Target, a cupin type-2 domain-containing protein: MAIPHVTPGQAIDIRPSADDPDGARTVALFKSRDLEVMRLVLTAGKALPPHKVAHEITIQCISGALAVTTDAGRHQLQAGQLLYLDREAVHDVLALEDAMALVTVVLP

Starting nanobody (both chains are numbered sequentially): QVQLVETGGGLVQPGGSLRLSCTASGFTIRDYAMTWYRQAPGKQRELVAVIAKDPSKTNYTDSVRGRFTISRDNTKNMVYLQMNSLKPEDTAVYYCNVHTSNSWGQGTQVTVSS

Structure prediction before any mutation:
């Protein structure tokens, strides 16, 4: 399935819904020419293994807590906190609590 | 600045129990989720258990669920791992971690052998 179509200026609800077939799942929210934004949802103890992204990204923790590990250090990212990663930064993510985050990728 | 010191390991027979302790200094654990990892010889370090800031919220890797219990004492700045029904497969060096620094402590050796 393609990334959902969103018109500029249209608000989208990032909260999981009981009727949403994706439920409390990680999903792409939209992709434009310059941006891709996704909702990351991980249950406690689950991880995204080490990887890198060609682009700068931000990870904004909305609820719970995430451990983000890079070569430069480790960070426990808590609700209300944001960090950004430079292009090609190798990182992993571990959910320390049931967590939700917004991940923004700057595509150019 | 951040230090985590693991103690309580030892040699134990299969079916036995051990209680590991993690003493934190340089920060207060109250504000952080805390973790235990283990590393067996020739294997990668693996997550064992997590305890949230809310001590009632815990999670475990499948192989230890029901046998290990993570707990915390914020007033003593300590984290514990109660290990029951130990198996030879639990033999490893055990580490606690807070994910605010890029360093690991020395860990504590647990050996489960007949």
């Amino acid at each position: 399935m393609a990334i959902p179509h969103v018109t500029p200026g249209q608000a989208i609800d990032i909260r999981p819904s009981a009727d949403d077939p994706d439920g409390a799942r990680t999903v792409a929210l939209f992709k434009s020419r310059d941006l891709e934004v996704m909702r990351l949802v991980l249950t406690a103890g689950k991880a995204l293994p080490p990887h890198k992204v060609a682009h700068e990204i931000t990870i904004q923790c909305i609820s719970g807590a995430l451990a983000v590990t890079t070569d430069a250090g480790r960070h426990q990212l808590q609700a209300g906190q944001l960090l950004y990663l430079d292009r090609e930064a190798v990182h992993d993510v571990l959910a320390l609590e049931d967590a939700m985050a917004l991940v923004t990728v700057v595509l150019p | 600045q951040v230090q985590l010191v693991e103690t309580g390991g030892g040699l134990v027979q299969p079916g036995g129990s051990l209680r590991l302790s993690c003493t934190a200094s340089g920060f207060t654990i109250r504000d952080y989720a805390m973790t235990w990892y283990r590393q067996a010889p020739g294997k990668q370090r693996e997550l064992v258990a997590v305890i949230a800031k809310d001590p009632s919220k815990t999670n475990y890797t499948d192989s230890v669920r029901g046998r290990f219990t993570i707990s915390r004492d914020n007033t003593k700045n300590m984290v514990y791992l109660q290990m029951n029904s130990l198996k030879p497969e639990d033999t490893a060096v055990y580490y606690c971690n807070v994910h605010t620094s890029n360093s690991w402590g020395q860990g504590t050796q647990v050996t489960v052998s007949s």

All structures and binding effects here are computed, and only experiments could confirm them.

## Round 1

What happens when the binder takes Ala52 to Glu and Lys53 to Ala?

Prediction: The pair is expected to reduce affinity sharply, so the starting design remains the incumbent. In CDR2, Ala52 rests against target Glu97, which Lys53 only grazes. The variant cannot be placed reliably, but adding an acid and removing a base beside Glu97 plausibly causes repulsion.

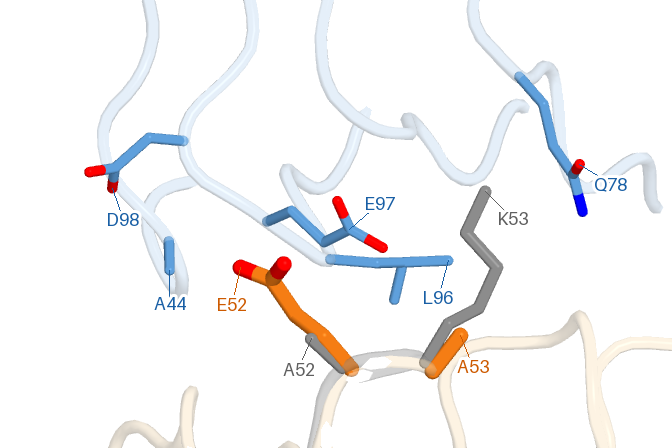
Ala52 to Glu and Lys53 to Ala, overlaid on the earlier pose near target Gln78 and Glu97, with old side chains gray, new ones orange and target residues blue. Throughout, dashed lines are the polar contacts of just the one model drawn; some don't hold up in repeat predictions, and the text doesn't count them.

## Round 2

How does the binder fare with Ala52 to Val, Ser101 to Asp and Asn102 to Asp?

Prediction: It is predicted to bind far more weakly. The original residues meet target Glu97, Arg74 and Gly73, respectively. No dependable structure emerges to show which change is harmful.

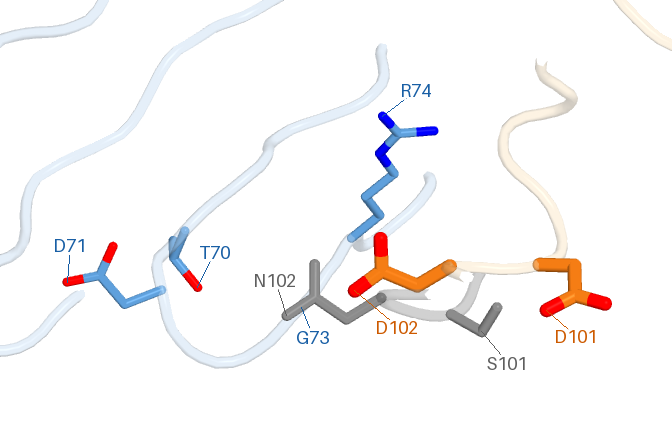
Ser101 to Asp and Asn102 to Asp near target Asp71, Gly73 and Arg74.

## Round 3

What do the binder substitutions Ala33 to Tyr and Asn97 to Glu do?

Prediction: They are expected to enhance affinity, and this variant becomes the incumbent. In CDR1, Tyr33 keeps alanine's backbone hydrogen bond to target Gln76 and its contact with Leu96. Its larger side chain also lies against target Ala65, Gln76, Gln78 and Glu97, hydrogen-bonding to the last.

In CDR3, binder Glu97 turns a hydrogen bond with target Arg74 into a salt bridge. Binder Lys53 gains a hydrogen bond to target Gln78, and binder Lys57 a salt bridge to target Glu97. Broader packing and charge pairing may both contribute.

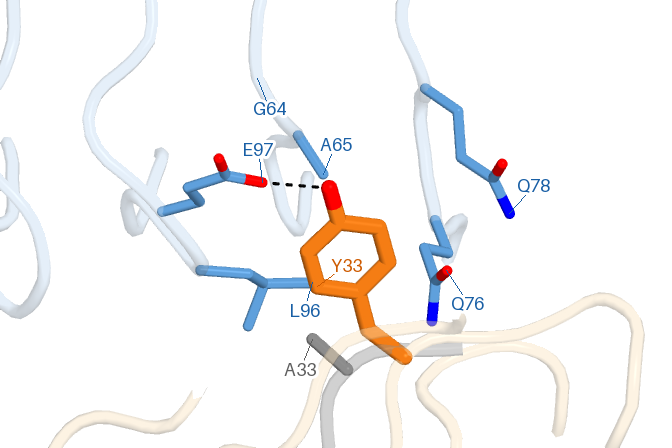
Ala33 to Tyr among target Ala65, Gln76, Gln78, Leu96 and Glu97.

## Round 4

What follows from Tyr32 to Trp, His99 to Glu and Thr100 to Asn in the binder?

Prediction: The set is predicted to destabilize the complex greatly. Tyr32 touches target Gln76, while His99 touches Ala67 and pairs backbones with the target strand at His75 and Gln76. That pairing may be disturbed, though the new pose is too uncertain to tell.

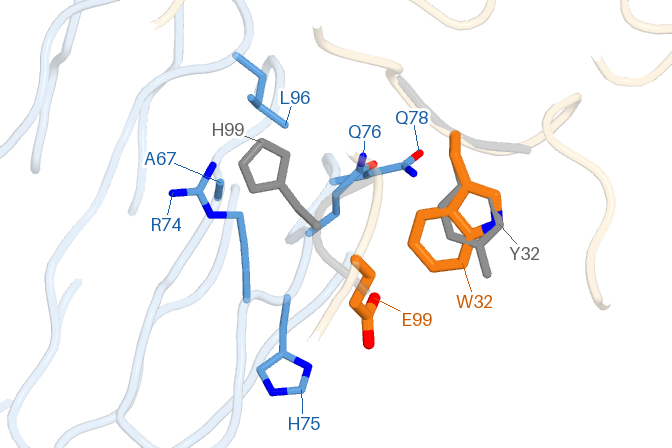
His99 to Glu and Tyr32 to Trp near target Ala67, His75 and Gln76.

## Round 5

How do Val98 to Asn and His99 to Glu affect the binder?

Prediction: Much weaker binding is predicted. Both CDR3 positions give up their backbone bonds to target Gln76 as the binder shifts. Asn98 now bonds to target Lys31 and Glu99 to target Ala54, apparently a poor exchange for the strand pairing.

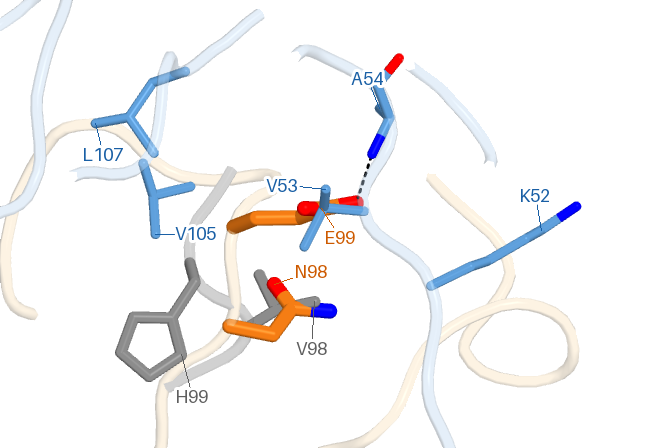
Val98 to Asn and His99 to Glu near target Lys52, Val53 and Ala54, with the old binder overlaid on the new pose.

## Round 6

What if the binder carries Ile29 to Val, Tyr33 to Val and Asn102 to Asp?

Prediction: This is expected to reduce affinity severely, and no trustworthy pose results. Ile29 and Asn102 have little contact with the target, so losing the broad Tyr33 surface is a likely contributor.

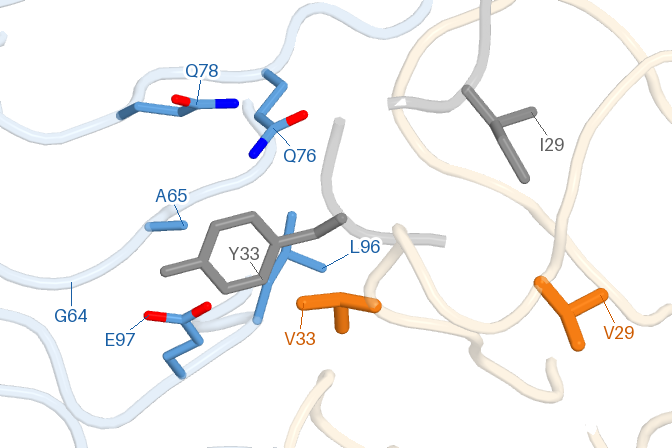
Tyr33 to Val and Ile29 to Val, with target Ala65, Gln76 and Leu96.

## Round 7

How does the binder respond to Asp31 to Asn, Tyr33 to Val and Ser101 to Thr?

Prediction: It is predicted to bind more weakly. All three positions keep their backbone hydrogen bonds. Val33 still touches target Gln76 and Leu96 but no longer reaches Ala65, Gln78 or Glu97, which suggests that it is too short.

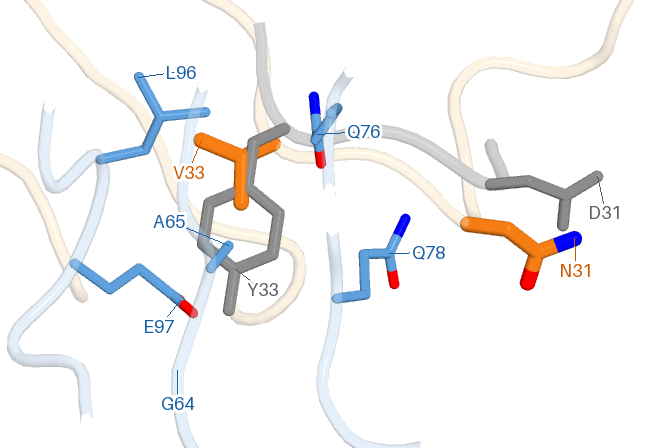
Tyr33 to Val and Asp31 to Asn beside target Gln76, Gln78 and Leu96.

## Round 8

What comes of Asp31 to Asn, Asn59 to Val and Thr100 to Glu in the binder?

Prediction: Affinity is expected to stay about the same, and the incumbent stands. Asn31 preserves the backbone bond to target Gln78, and Val59 the contact with target Ala44. Glu100 adds a hydrogen bond to the target's Gln76 backbone, without evident net benefit.

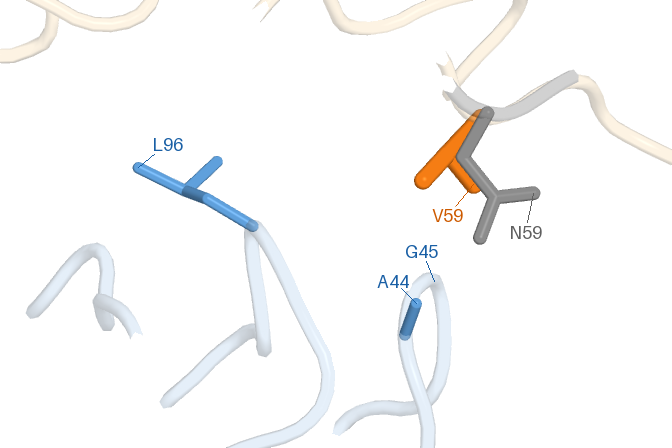
Asn59 to Val near target Ala44 and Gly45.

## Round 9

What is the effect of binder substitutions Tyr33 to Pro, Val98 to Met and Ser101 to Tyr?

Prediction: They are predicted to destabilize the complex. Proline has no amide hydrogen, and position 33 loses its backbone bond to target Gln76 along with some packing. Met98 keeps its bond to Gln76, but Tyr101 loses the one to target Arg74. Either loss could matter.

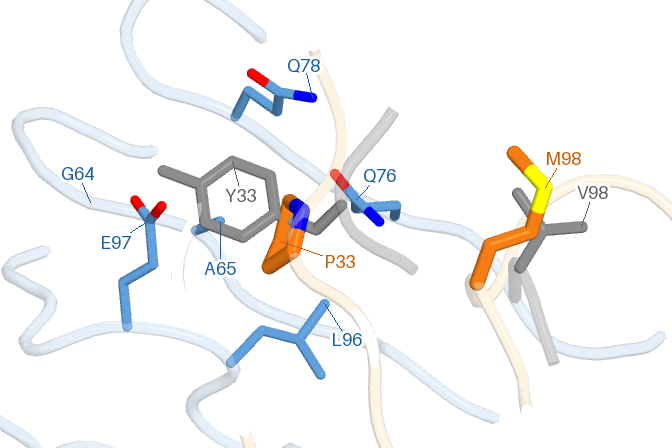
Tyr33 to Pro and Val98 to Met near target Gln76, Leu96 and Glu97.

## Round 10

Where do His99 to Glu and Ser101 to Gly leave the binder?

Prediction: It is predicted to bind much more weakly, with no reliable pose. The replaced residues hold the target strand from Arg74 to Gln76 through backbone bonds. Glu99 is shared with rounds 4 and 5, making it the likelier cause.

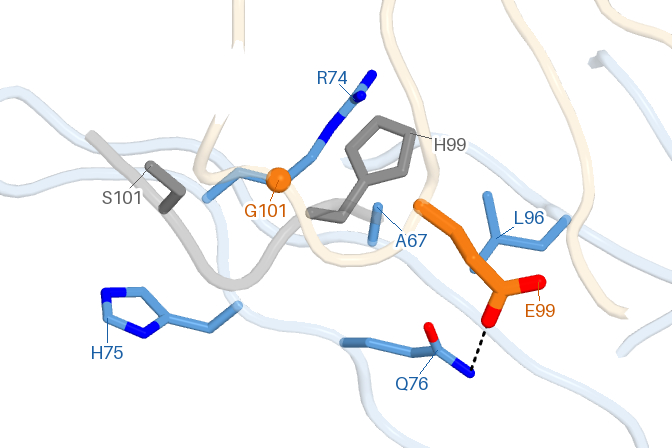
His99 to Glu and Ser101 to Gly along target Arg74, His75 and Gln76.

## Round 11

What happens to the binder with Asn59 to Tyr, Thr100 to Asn and Ser101 to Gly?

Prediction: The trio is predicted to stabilize the complex and is carried forward. In CDR2, Tyr59 extends the contact with target Ala44 to Gly45. Gly101 bonds backbone to backbone with target Arg74, which Asn100 only brushes. Binder Arg45 also no longer sits close to Arg74's like charge. The wider ring, glycine's flexibility and reduced repulsion could each help.

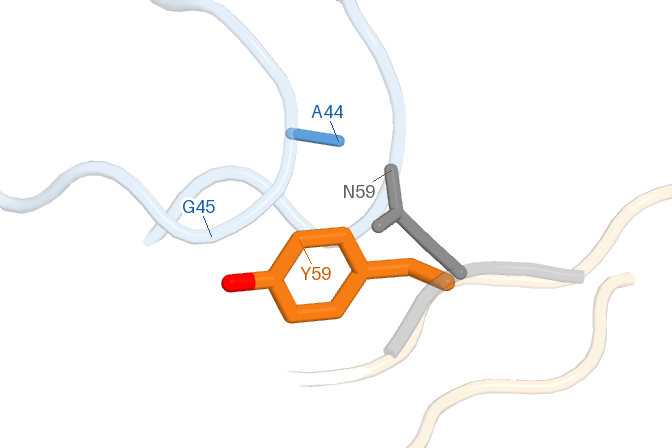
Asn59 to Tyr beside target Ala44 and Gly45.

## Round 12

How do Tyr33 to Ala, Glu97 to Asn and Gly101 to Val change the binder's prospects?

Prediction: They are expected to reduce affinity. Ala33 retains only the backbone bond to target Gln76 and the Leu96 contact. Target Arg74 loses both its salt bridge to binder position 97 and its backbone bond to position 101, so the cost may be shared.

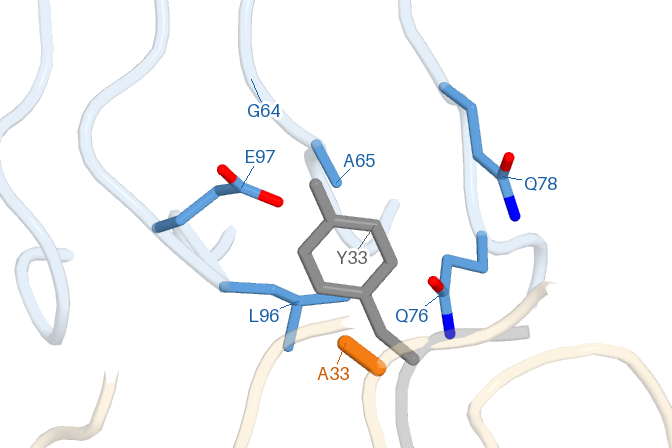
Tyr33 to Ala among target Ala65, Gln76, Leu96 and Glu97.

## Round 13

What results from Tyr32 to Trp and His99 to Glu in the binder?

Prediction: Weaker binding is predicted. Trp32 still leans on target Gln76. Glu99 keeps histidine's contacts with target Ala67 and Gln76, but gives up the packing against Arg74 without forming a salt bridge, which may explain the decline.

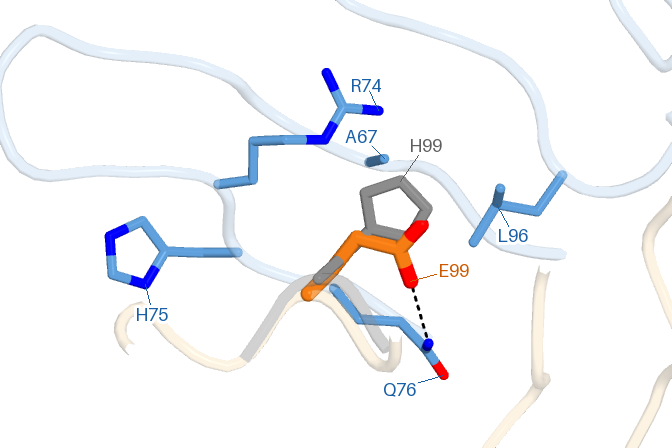
His99 to Glu near target Ala67, Arg74 and Gln76.

## Round 14

What if the binder takes Glu97 to Asn, Val98 to Asn and His99 to Asp?

Prediction: This variant is predicted to bind more tightly and replaces the incumbent. The salt bridge to target Arg74 moves from binder position 97 to Asp99, while positions 98 and 99 keep their backbone bonds to target Gln76.

Binder Tyr37 gains a hydrogen bond to Arg74 as binder Trp104 loses contact with it, and binder Asn100 bonds to the Gln76 backbone. Aspartate's shorter reach may suit position 99 better than glutamate's, although every Glu99 variant also had a potentially competing acid at 97.

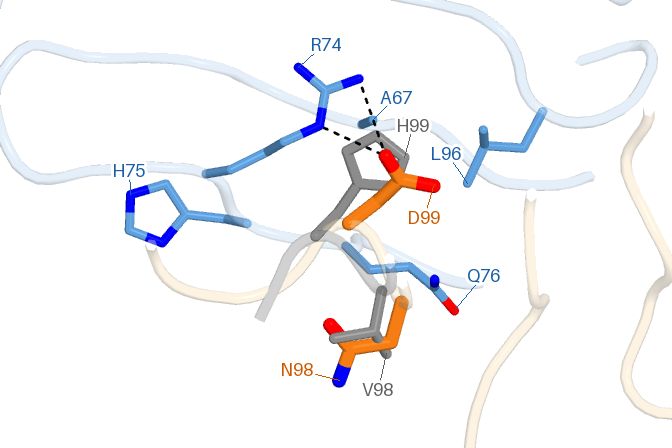
His99 to Asp and Val98 to Asn near target Ala67, Arg74 and Gln76.

## Round 15

How does the binder fare with Tyr59 to Gly, Asn98 to Gly and Gly101 to Asn?

Prediction: These are predicted to destabilize the complex severely, leaving its arrangement uncertain. Gly59 removes the ring that covers target Ala44 and Gly45, and the other substitutions may unsettle the backbone bonds to target Gln76 and Arg74.

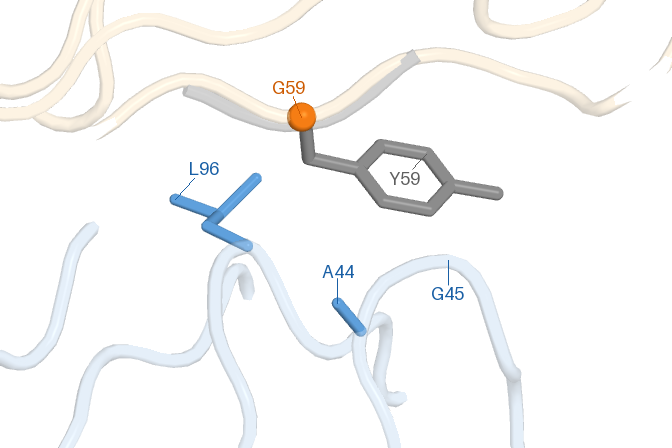
Tyr59 to Gly, overlaid on the earlier pose near target Ala44 and Gly45.

## Round 16

What do Asp31 to Asn and Asn98 to Thr do to the binder?

Prediction: They are expected to reduce affinity greatly. The original residues make backbone bonds to target Gln78 and Gln76, and the variant has no credible pose. Asn31 appears tolerated in round 8, which casts suspicion on Thr98, but the contacts offer no explanation.

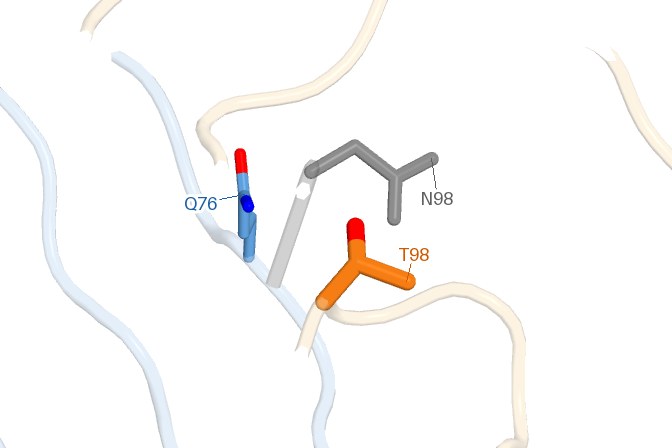
Asn98 to Thr beside target Gln76.

## Round 17

What follows from binder substitutions Tyr32 to Asp, Tyr33 to Val and Asn102 to Trp?

Prediction: Far weaker binding is predicted. Asp32 scarcely meets target Gln76, where tyrosine rested, and Val33 loses target Ala65, Gln78 and Glu97. Trp102 gains contact with target Thr69 and Gly73, seemingly too little to replace two CDR1 rings.

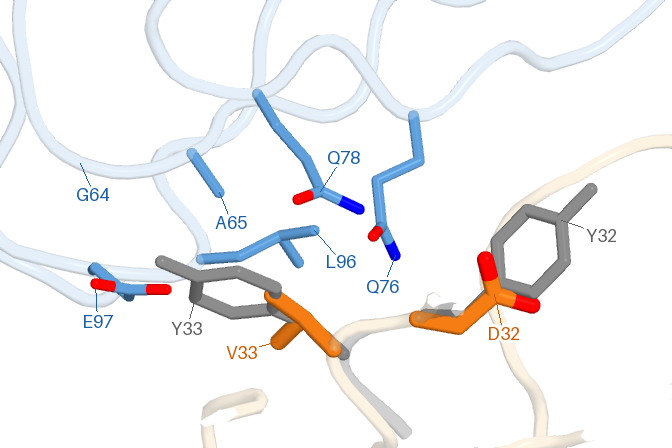
Tyr32 to Asp and Tyr33 to Val near target Gln76, Gln78 and Leu96.

## Round 18

How does the binder respond to Tyr33 to Ala, Thr35 to Ser and Asp99 to Gln?

Prediction: A large drop in affinity is expected. Thr35 only skims target Leu96, so the likelier causes are losing the Tyr33 ring and the charge that pairs with target Arg74. No reliable structure is available to check this.

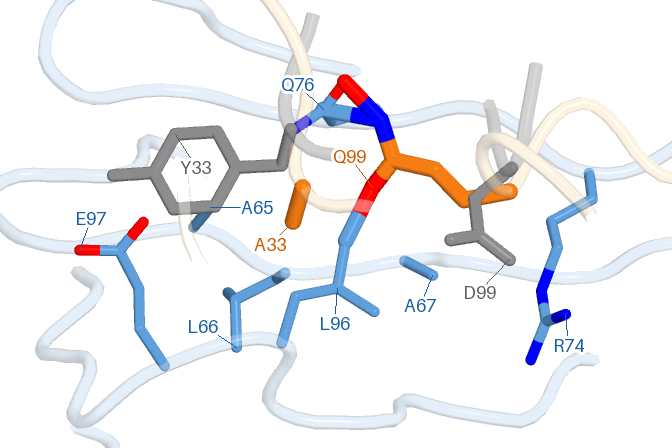
Asp99 to Gln and Tyr33 to Ala near target Ala67, Arg74 and Leu96.

## Round 19

What comes of Tyr33 to Phe and Thr35 to Arg in the binder?

Prediction: The pair is predicted to destabilize the complex strongly, with no settled pose. Phenylalanine lacks the hydroxyl that can bond to target Glu97, and arginine may crowd target Leu96. Their effects cannot be separated.

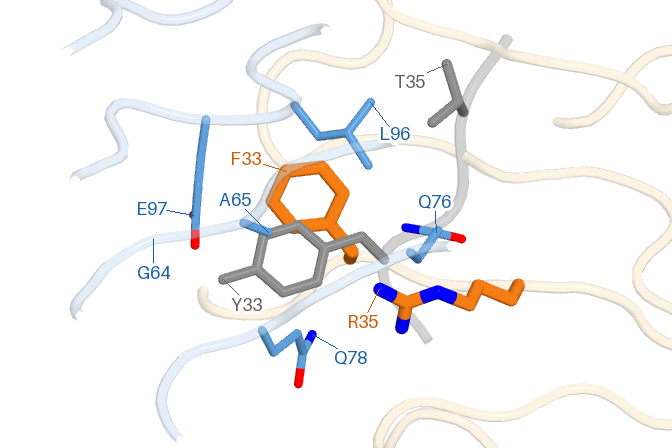
Tyr33 to Phe and Thr35 to Arg near target Gln76, Leu96 and Glu97.

## The resulting design

The best design comes from round 14 and is predicted to bind far more tightly than the start. It carries Ala33 to Tyr, Asn59 to Tyr, Val98 to Asn, His99 to Asp, Thr100 to Asn and Ser101 to Gly.

Final sequence: QVQLVETGGGLVQPGGSLRLSCTASGFTIRDYYMTWYRQAPGKQRELVAVIAKDPSKTYYTDSVRGRFTISRDNTKNMVYLQMNSLKPEDTAVYYCNNDNGNSWGQGTQVTVSS

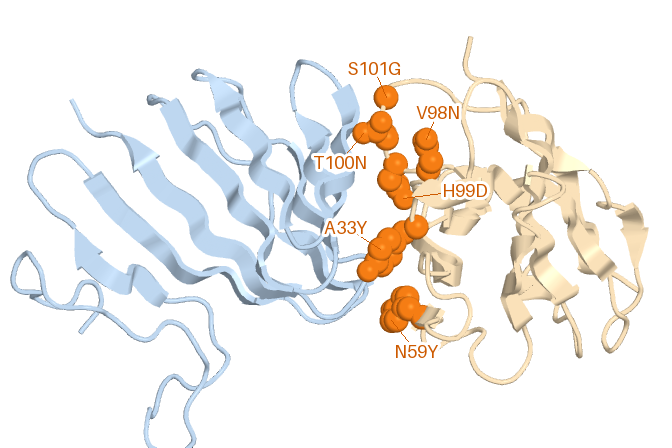
The whole complex, with the target pale blue, the binder pale orange and side chains that differ from the start as orange spheres.

## What this target wants

The predictions favor a CDR3 that pairs its backbone with the target strand from Arg74 to Gln76, here through binder Asn98, Asp99 and Gly101. They also favor one acid placed to meet target Arg74, with the Asp99 combination preferred over the one using binder Glu97.

Aromatic side chains supply much of the remaining modelled interface. Binder Tyr33 spans target Ala65, Gln76, Gln78, Leu96 and Glu97, binder Tyr32 rests on Gln76, and binder Tyr59 covers target Ala44 and Gly45.

In the binder, the predictions argue against replacing these tyrosines, putting glutamate at 99 alongside Glu97, or enlarging Ala52. Because every round combines substitutions, each of these single-position preferences remains an inference.